The target was the competence protein ComFB from Piscirickettsiaceae: MSDLESVHNFYEKKVFDEINDNYLKSGLTENQLADMACIALNRIPPKYIRYDIDMSFYMSGQEHHEVEERVKQAVKKAYKKIKKLDDVEE

The starting binder was a nanobody: QVQLAESGGGLVQAGGSLRLSCAASGRGSSPLAMGWFRQAPGKERDFVAGIEIKSGSTYYADSVKGRFTITRDNYKNTLYLQMDSLKPEDTAVYYCKGLYRDLVTGDLFHVWGQGTLVTVSS

Backbone model:
């Protein structure tokens, strides 16, 4: 039971960090930022792991770059979708 | 260019303690994660302990939990491994490893130290 609680999607923290680092001044509400995170995560095939540190040490530098780019693009696309929805509702 | 240098290895009796140090040198890169690995003769290099630099979160292999403690001195750029209650099966060459970002290029890369031998006698 407690071991199952460690299972999570590797990309969750990375998407949250990207949003927090680069989108807090975007003018979106907290609810819109949360929706953006959901949209971004749904664009990335999930990778379920128990410990984030395992990925830090076993991925190559190039694999790390590919992960970073994948997250950036998914969040960017999610942001554009939220902005489009925001415009339509006006 | 980043270089890692381990120290503190040696011969110790079972039940004893050692503290390993890993001094980082070089400019233009910052660490994202650092850790310790070990390799016994004829075996693969195994994860021992790690720390994520931004969060400070620490991680341990099951075989060392409760006996080993990883810490880092941010001011001195030095990683430590306190090893208590040592057992003969802890005998190995211990390696420091870091994941670094080149601050000029943004490239991510790994660095290994040269290793330090720990021998635990029964």
């Amino acid at each position: 039971m407690s071991d199952l609680e460690s299972v999570h999607n590797f990309y969750e923290k990375k998407v949250f960090d990207e949003i927090n680092d680069n989108y807090l001044k975007s003018g979106l509400t907290e609810n819109q930022l949360a929706d953006m995170a959901c949209i971004a995560l749904n664009r990335i095939p999930p990778k379920y792991i128990r410990y984030d540190i395992d990925m830090s040490f076993y991925m190559s530098g190039q694999e790390h770059h590919e992960v970073e780019e994948r997250v950036k693009q998914a969040v960017k696309k999610a942001y554009k979708k939220i902005k489009k929805l925001d415009d339509v509702e006006e | 260019q980043v270089q890692l240098a381990e120290s503190g290895g040696g011969l110790v009796q079972a039940g004893g303690s050692l503290r390993l140090s890993c001094a980082a040198s070089g400019r233009g890169s910052s660490p994202l994660a650092m850790g310790w690995f070990r390799q016994a003769p004829g075996k693969e290099r195994d994860f021992v302990a790690g720390i994520e630099i931004k969060s400070g979160s620490t991680y341990y292999a099951d075989s060392v939990k409760g006996r080993f403690t990883i810490t880092r001195d941010n001011y001195k750029n030095t990683l430590y491994l306190q090893m208590d209650s040592l057992k003969p099966e802890d005998t190995a060459v211990y390696y420091c490893k870091g994941l670094y970002r080149d601050l000029v290029t943004g490239d991510l890369f790994h660095v290994w130290g040269q290793g330090t031998l720990v021998t635990v006698s029964s």

The site on ComFB was mostly helical. It offered a largely nonpolar patch around Tyr51, Ile53, Ser56 and Phe57, a charged group of Lys13, Asp17 and Asp21, and a stretch bearing Gly61, His64, His65 and Glu68. The starting nanobody had no reliably predicted position on the target.

All structures and outcomes here are model predictions, untested by experiment. Residues are numbered sequentially along each chain, not by an antibody scheme.

## Design 1: positions 50 and 107

The first design put leucine in place of the binder's Gly50 in CDR2 and asparagine in place of Asp107 in CDR3. Neither original residue had contacts that could be assigned. The pair ranked lower than the start. Adding bulk at one position and removing a charge at the other left the binding mode unresolved.

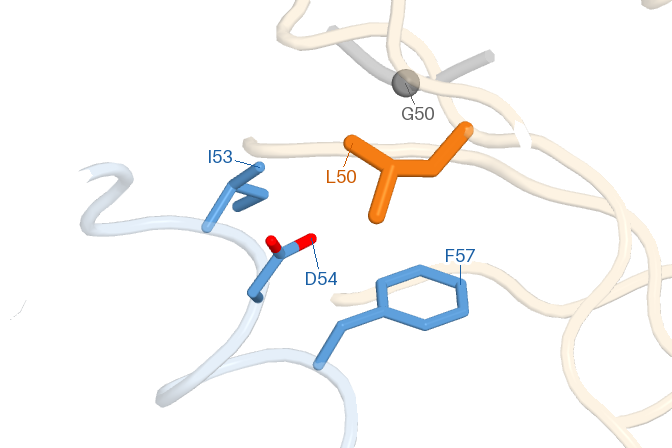
Leucine (orange) in place of the binder's Gly50 (gray), with target Ile53, Asp54 and Phe57 in blue. Here and below, any dashes link polar atoms that lie close in one sampled model; a bond that most other predictions lack is treated as absent in the text.

## Design 2: position 110

Glutamine in place of the binder's His110, whose partners were unknown, exchanged a ring in CDR3 for a flexible amide. This was predicted to impair binding. The nanobody still could not be placed reliably, so no contact explained the loss.

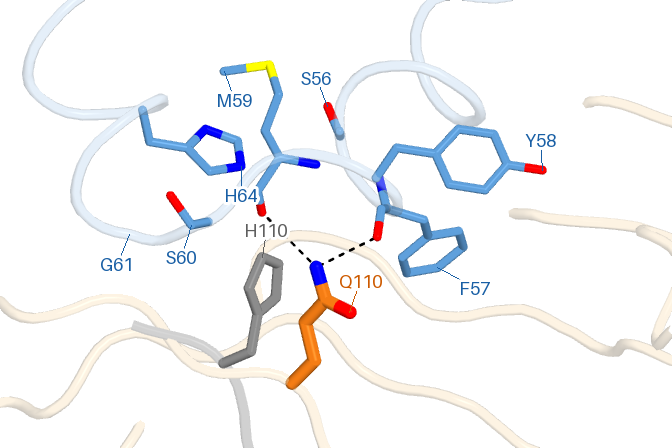
Glutamine in place of His110, with target residues including Ser56, Phe57 and His64.

## Design 3: positions 106 and 107

The starting CDR3 next received alanine in place of Gly106 and histidine in place of Asp107, neither with defined contacts. The ranking was essentially unchanged. No clear binding mode emerged, and the mutations were not kept.

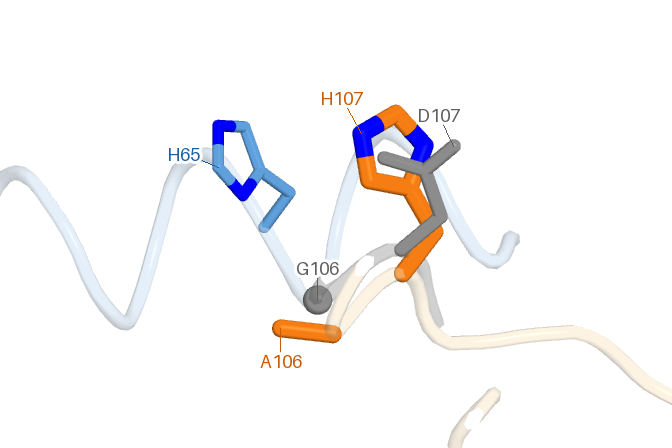
Alanine in place of Gly106 and histidine in place of Asp107, with target His65.

## Design 4: positions 35 and 101

Valine went in place of Gly35 in CDR1 and histidine in place of Arg101 in CDR3, again at positions without known partners. The calculation disfavored the pair. The complex remained uncertain, and the effect of added bulk could not be separated from that of lost charge.

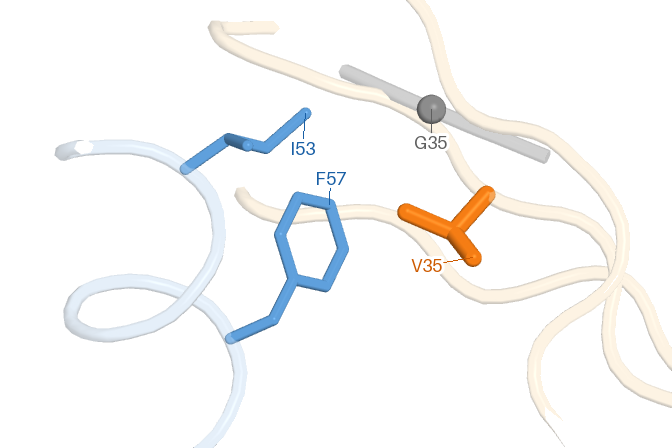
Valine in place of Gly35, with target Ile53 and Phe57.

## Design 5: positions 99 and 107

Aspartate in place of Leu99 and glycine in place of Asp107 moved a negative charge along CDR3, whose contacts were still undefined. This design ranked lower. It gave no dependable structure to interpret, and the starting sequence remained the best design so far.

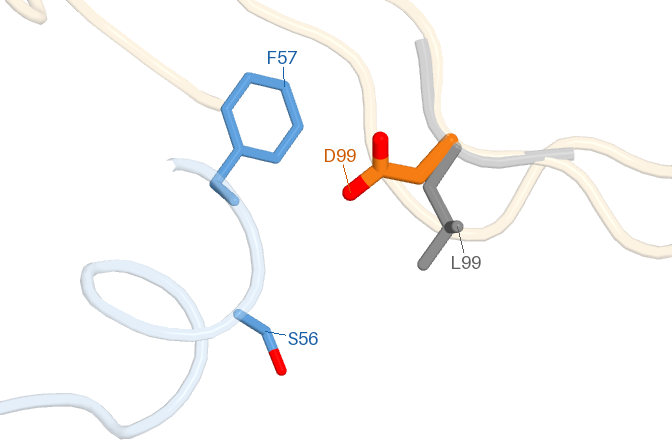
Aspartate in place of Leu99, with the old binder superimposed on the new pose and target Ser56 and Phe57 shown.

## Design 6: positions 30, 55 and 101

Each CDR of the still unplaced nanobody took one mutation: isoleucine in place of Ser30, aspartate in place of Ser55 and lysine in place of Arg101. Together they were predicted to improve binding, and all three were carried forward.

A well-defined complex now appeared. The binder's Asp55 formed a salt bridge with target Lys13, and its Lys101 formed another with target Glu68, while Ile30 made no consistent contact. Complementary charges on separate loops may have fixed the nanobody's orientation, though this design alone could not apportion the credit.

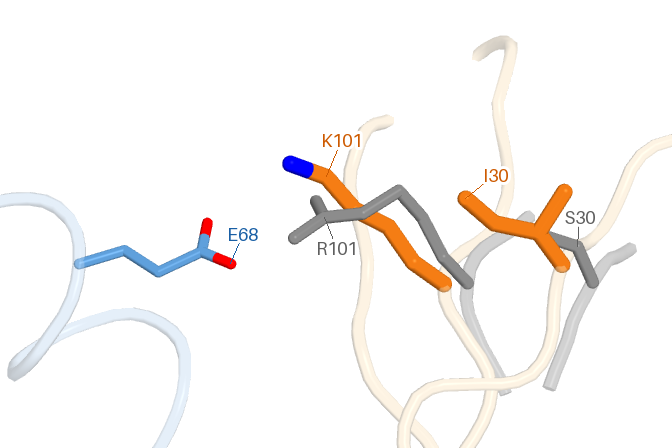
Lysine in place of Arg101 and isoleucine in place of Ser30, with target Glu68.

## Design 7: position 55

Serine went back in place of the binder's Asp55, the partner of target Lys13. The reversion ranked lower than design 6, so aspartate stayed. The defined binding mode also disappeared. This single change showed that Asp55 mattered in the model, probably because a short, neutral serine cannot form a salt bridge.

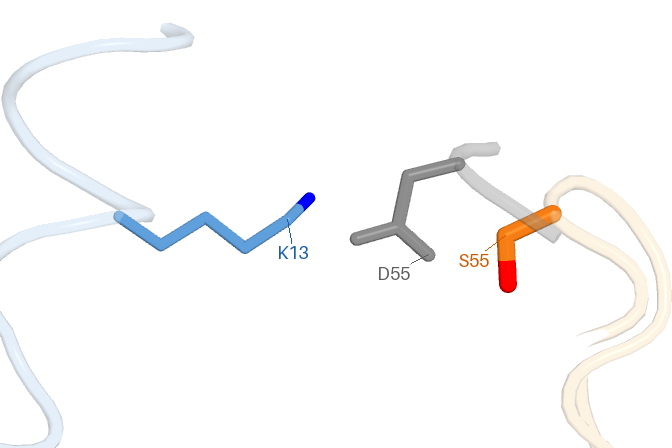
Serine in place of Asp55, with target Lys13.

## Design 8: positions 34 and 54

This design had isoleucine in place of Met34 in CDR1 and arginine in place of Lys54 in CDR2. The methionine had only grazed target Phe57, while the lysine lay against target Asp17 and paired with Asp21. The calculation favored the combination, which became the best design so far.

Ile34 remained marginal to the interface, but Arg54 formed salt bridges with both aspartates. Arginine's broad guanidinium group can engage neighboring carboxylates at once, a plausible source of the gain, although Ile34 may also have contributed.

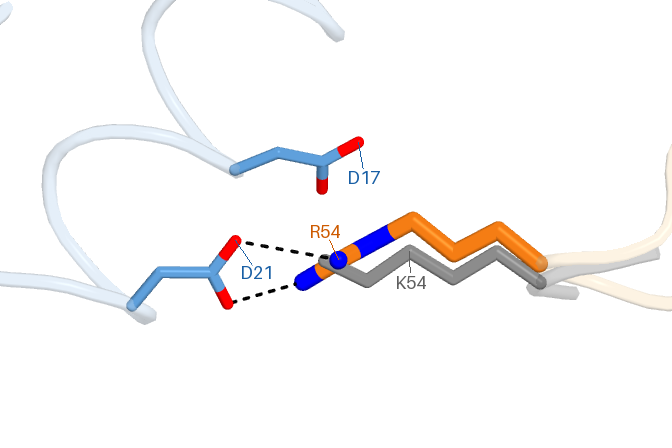
Arginine in place of Lys54, with target Asp17 and Asp21.

## Design 9: position 99

Isoleucine was tried in place of Leu99, a CDR3 residue that rested against target Ser56 and His64. It was predicted to impair binding severely, and the nanobody lost its defined placement. The two side chains match in size and are both hydrophobic, but isoleucine branches nearer the backbone, suggesting that this position depended on shape.

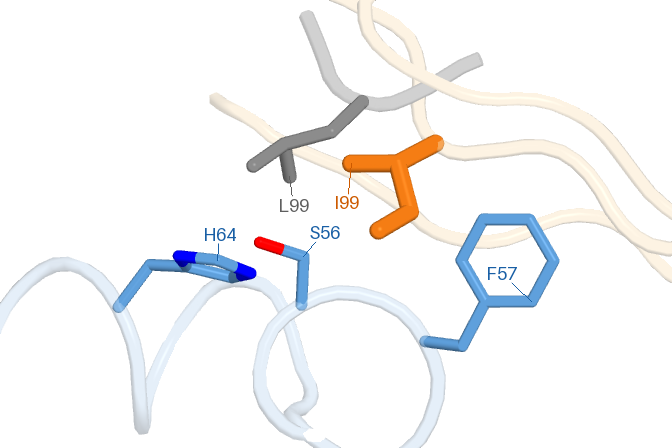
Isoleucine in place of Leu99, with target Ser56, Phe57 and His64.

## Design 10: positions 52 and 101

The binder received tyrosine in place of Glu52 and asparagine in place of Lys101. Glu52, in CDR2, had touched target Ile53 and hydrogen-bonded to Ser56, while Lys101 had paired with target Glu68. The design ranked far lower and yielded no reliable complex. A bulky ring may not have fitted at 52, and neutral asparagine could not preserve the salt bridge; either could have been responsible.

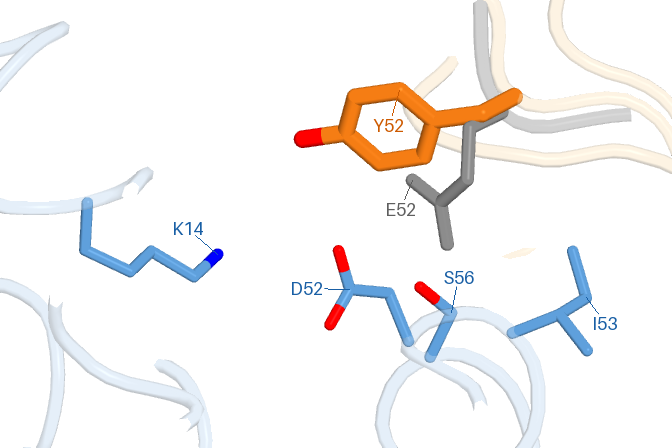
Tyrosine in place of Glu52, overlaid on the earlier design's pose, with target Lys14, Asp52, Ile53 and Ser56.

## Design 11: position 54

Methionine was put in place of the binder's Arg54, which bridged target Asp17 and Asp21. The mutation was disfavored by the calculation. Methionine made no lasting contact with the target, suggesting that this acidic patch called for a positive charge and that a long side chain was not enough.

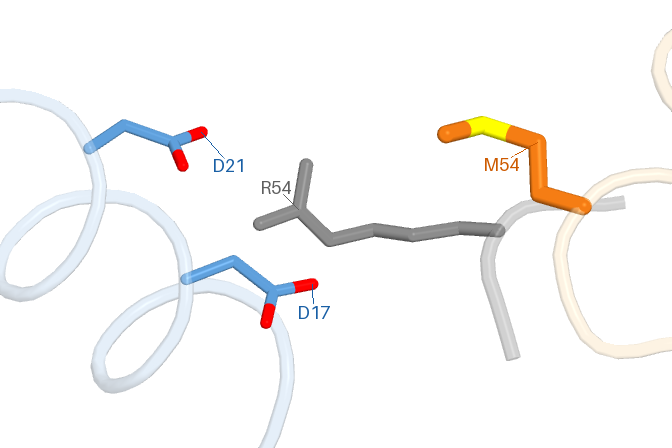
Methionine in place of Arg54, with target Asp17 and Asp21.

## Design 12: positions 34, 54 and 58

Methionine in place of Ile34 and lysine in place of Arg54 reversed design 8, and isoleucine went in place of Thr58 in CDR2. Ile34 had brushed target Phe57, Arg54 had held both aspartates, and Thr58 had no regular partner. This design ranked lower.

Lys54 kept the salt bridge to target Asp21 but only packed against Asp17, while contacts at the other two positions were unchanged. That again pointed toward arginine at 54, without isolating its advantage over lysine.

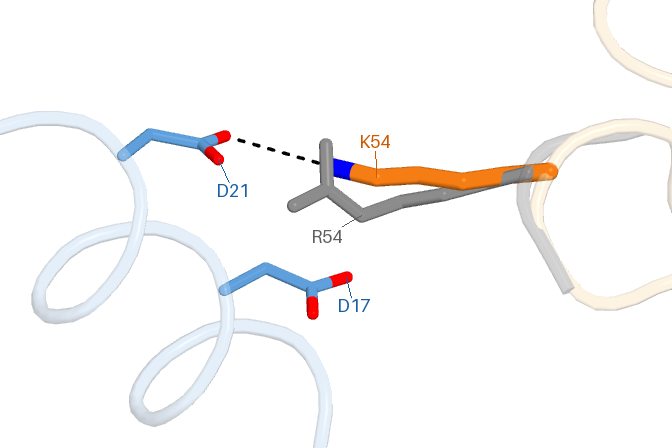
Lysine in place of Arg54, with target Asp17 and Asp21.

## Design 13: positions 35, 50 and 101

Here the binder carried asparagine in place of Gly35, valine in place of Gly50 and phenylalanine in place of Lys101. The glycines had lightly touched target Phe57 and Ile53, respectively, and the lysine had paired with Glu68. The calculation strongly disfavored the set, and no clear binding mode survived. Crowding at the former glycines and loss of the charge pair were both plausible causes.

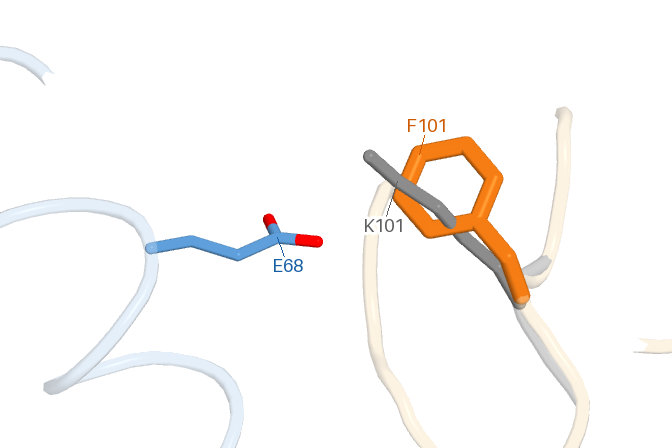
Phenylalanine in place of Lys101, overlaid on the earlier design's pose, with target Glu68.

## Design 14: positions 35, 97 and 99

This design combined isoleucine in place of Gly35, glutamate in place of Lys97 and isoleucine in place of Leu99. Gly35 had skimmed target Phe57, Lys97 in CDR3 had packed against that residue and hydrogen-bonded to its backbone, and Leu99 had met target Ser56 and His64.

Predicted binding was greatly impaired, and the placement became uncertain. Isoleucine at 99 had done the same alone, so little could be learned about the other mutations.

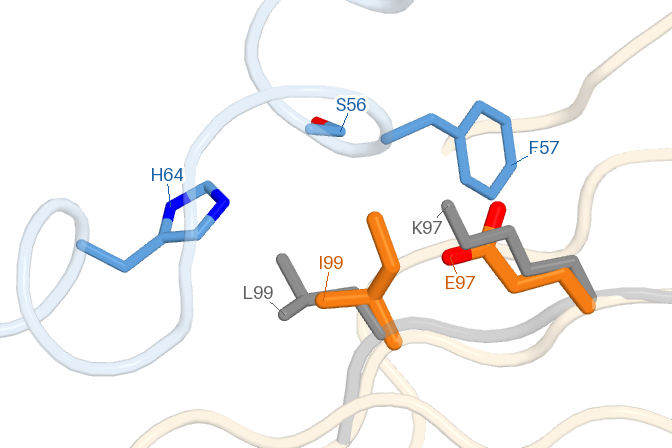
Isoleucine in place of Leu99 and glutamate in place of Lys97, overlaid on the earlier design's pose, with target Ser56, Phe57 and His64.

## Design 15: positions 35 and 52

Glutamate went in place of the binder's Gly35, at the edge of target Phe57, and phenylalanine in place of its Glu52, which contacted target Ile53 and Ser56. The pair ranked far lower, with no trustworthy complex. Phenylalanine cannot make glutamate's side-chain hydrogen bonds, and a charge at 35 may have been costly beside a nonpolar patch.

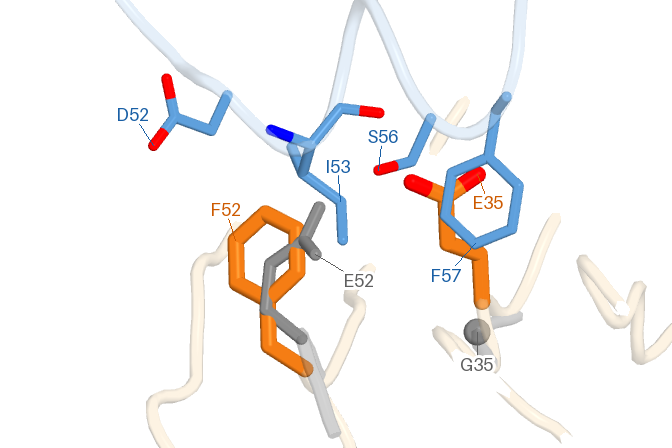
Phenylalanine in place of Glu52 and glutamate in place of Gly35, overlaid on the earlier design's pose, with target Asp52, Ile53, Ser56 and Phe57.

## Design 16: positions 34, 51 and 110

The binder took valine in place of Ile34, valine in place of Ile51 and methionine in place of His110. The isoleucines had made glancing contact with target Phe57 and Ile53, respectively, while His110 lay against Phe57 and hydrogen-bonded to the backbone of target Ser56. Predicted binding was about the same, and design 8 remained the best design so far.

Both valines kept the light contacts. Met110 lost the hydrogen bond but still packed against Phe57, as the binder's Ala33 now did too. The bond may have been dispensable, or the new packing may have offset its loss.

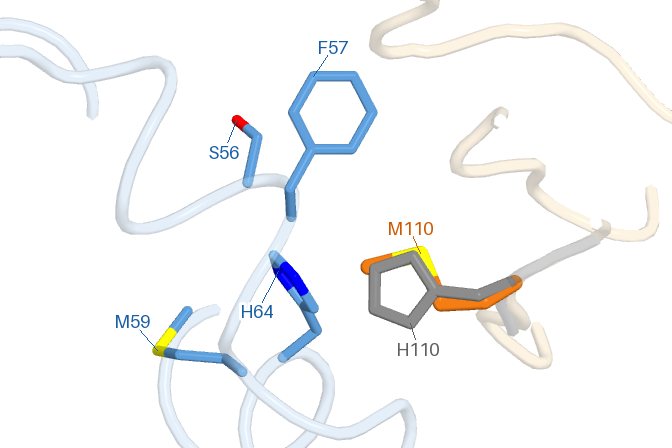
Methionine in place of His110, with target Ser56, Phe57, Met59 and His64.

## Design 17: position 108

Phenylalanine was introduced in place of Leu108, a CDR3 residue lying against target Gly61, His64 and Glu68. It ranked far higher and became the best design so far.

Phe108 kept those contacts and also reached target His65. A glycine in a helix leaves a shallow hollow, and the broad aromatic ring probably covered this one more fully than leucine, while packing well with the neighboring histidines.

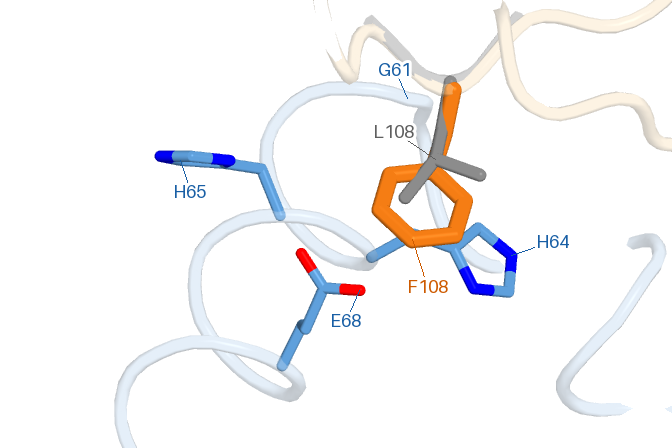
Phenylalanine in place of Leu108, with target Gly61, His64, His65 and Glu68.

## Design 18: positions 55 and 99

Leucine went in place of the binder's Asp55, which paired with target Lys13, and glycine in place of its Leu99, which packed against target Ser56 and His64. The calculation heavily disfavored this design relative to design 17. The binding mode was no longer defined, presumably because a salt bridge and a closely fitted side chain were removed together.

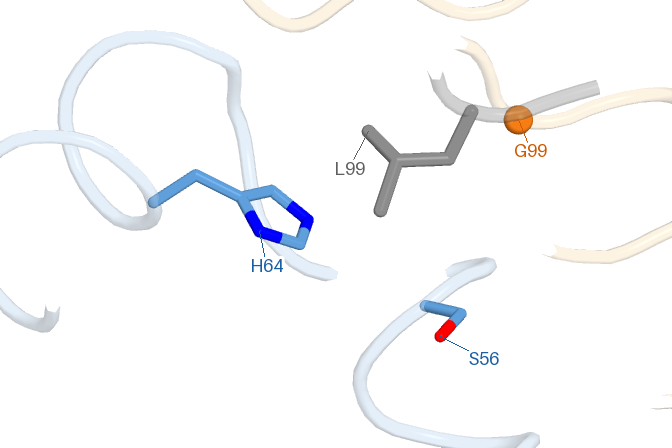
Glycine in place of Leu99, with target Ser56 and His64.

## The resulting nanobody

Design 17 was the best overall, with this sequence: QVQLAESGGGLVQAGGSLRLSCAASGRGSIPLAIGWFRQAPGKERDFVAGIEIRDGSTYYADSVKGRFTITRDNYKNTLYLQMDSLKPEDTAVYYCKGLYKDLVTGDFFHVWGQGTLVTVSS

It ranked far higher than the start and had a confidently predicted interface. It carried Ile30, Asp55 and Lys101 from design 6, Ile34 and Arg54 from design 8, and Phe108.

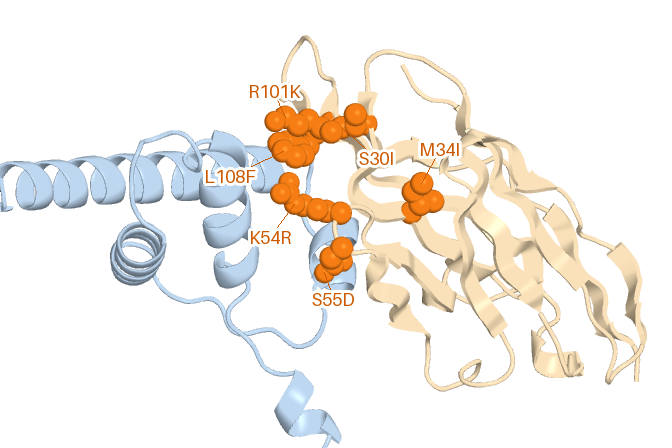
The whole final complex, with the target pale blue, the binder pale orange and side chains that differ from the start as orange spheres.

The predictions favored a binder that combined nonpolar packing with matched charges. The binder's framework Phe37 and Phe47, with Tyr59, Lys97 and His110, covered the target patch formed by Tyr51, Ile53 and Phe57, while its Glu52 hydrogen-bonded to target Ser56 and the backbone of Ile53. The favored charges were aspartate at 55 for target Lys13, arginine at 54 for target Asp17 and Asp21, and lysine at 101 for target Glu68, although position 101 was never changed alone. The largest single effects came from fit in CDR3: an aromatic ring at 108 against the target's histidine-bearing helix, and leucine at 99 against target Ser56 and His64.

The predictions argued against removing the charge at 54 or 55 and against replacing Leu99, even with its isomer isoleucine. More tentatively, since these mutations always came with others, they disfavored aromatic rings at 52, neutral residues at 101 and larger residues in place of Gly35 or Gly50.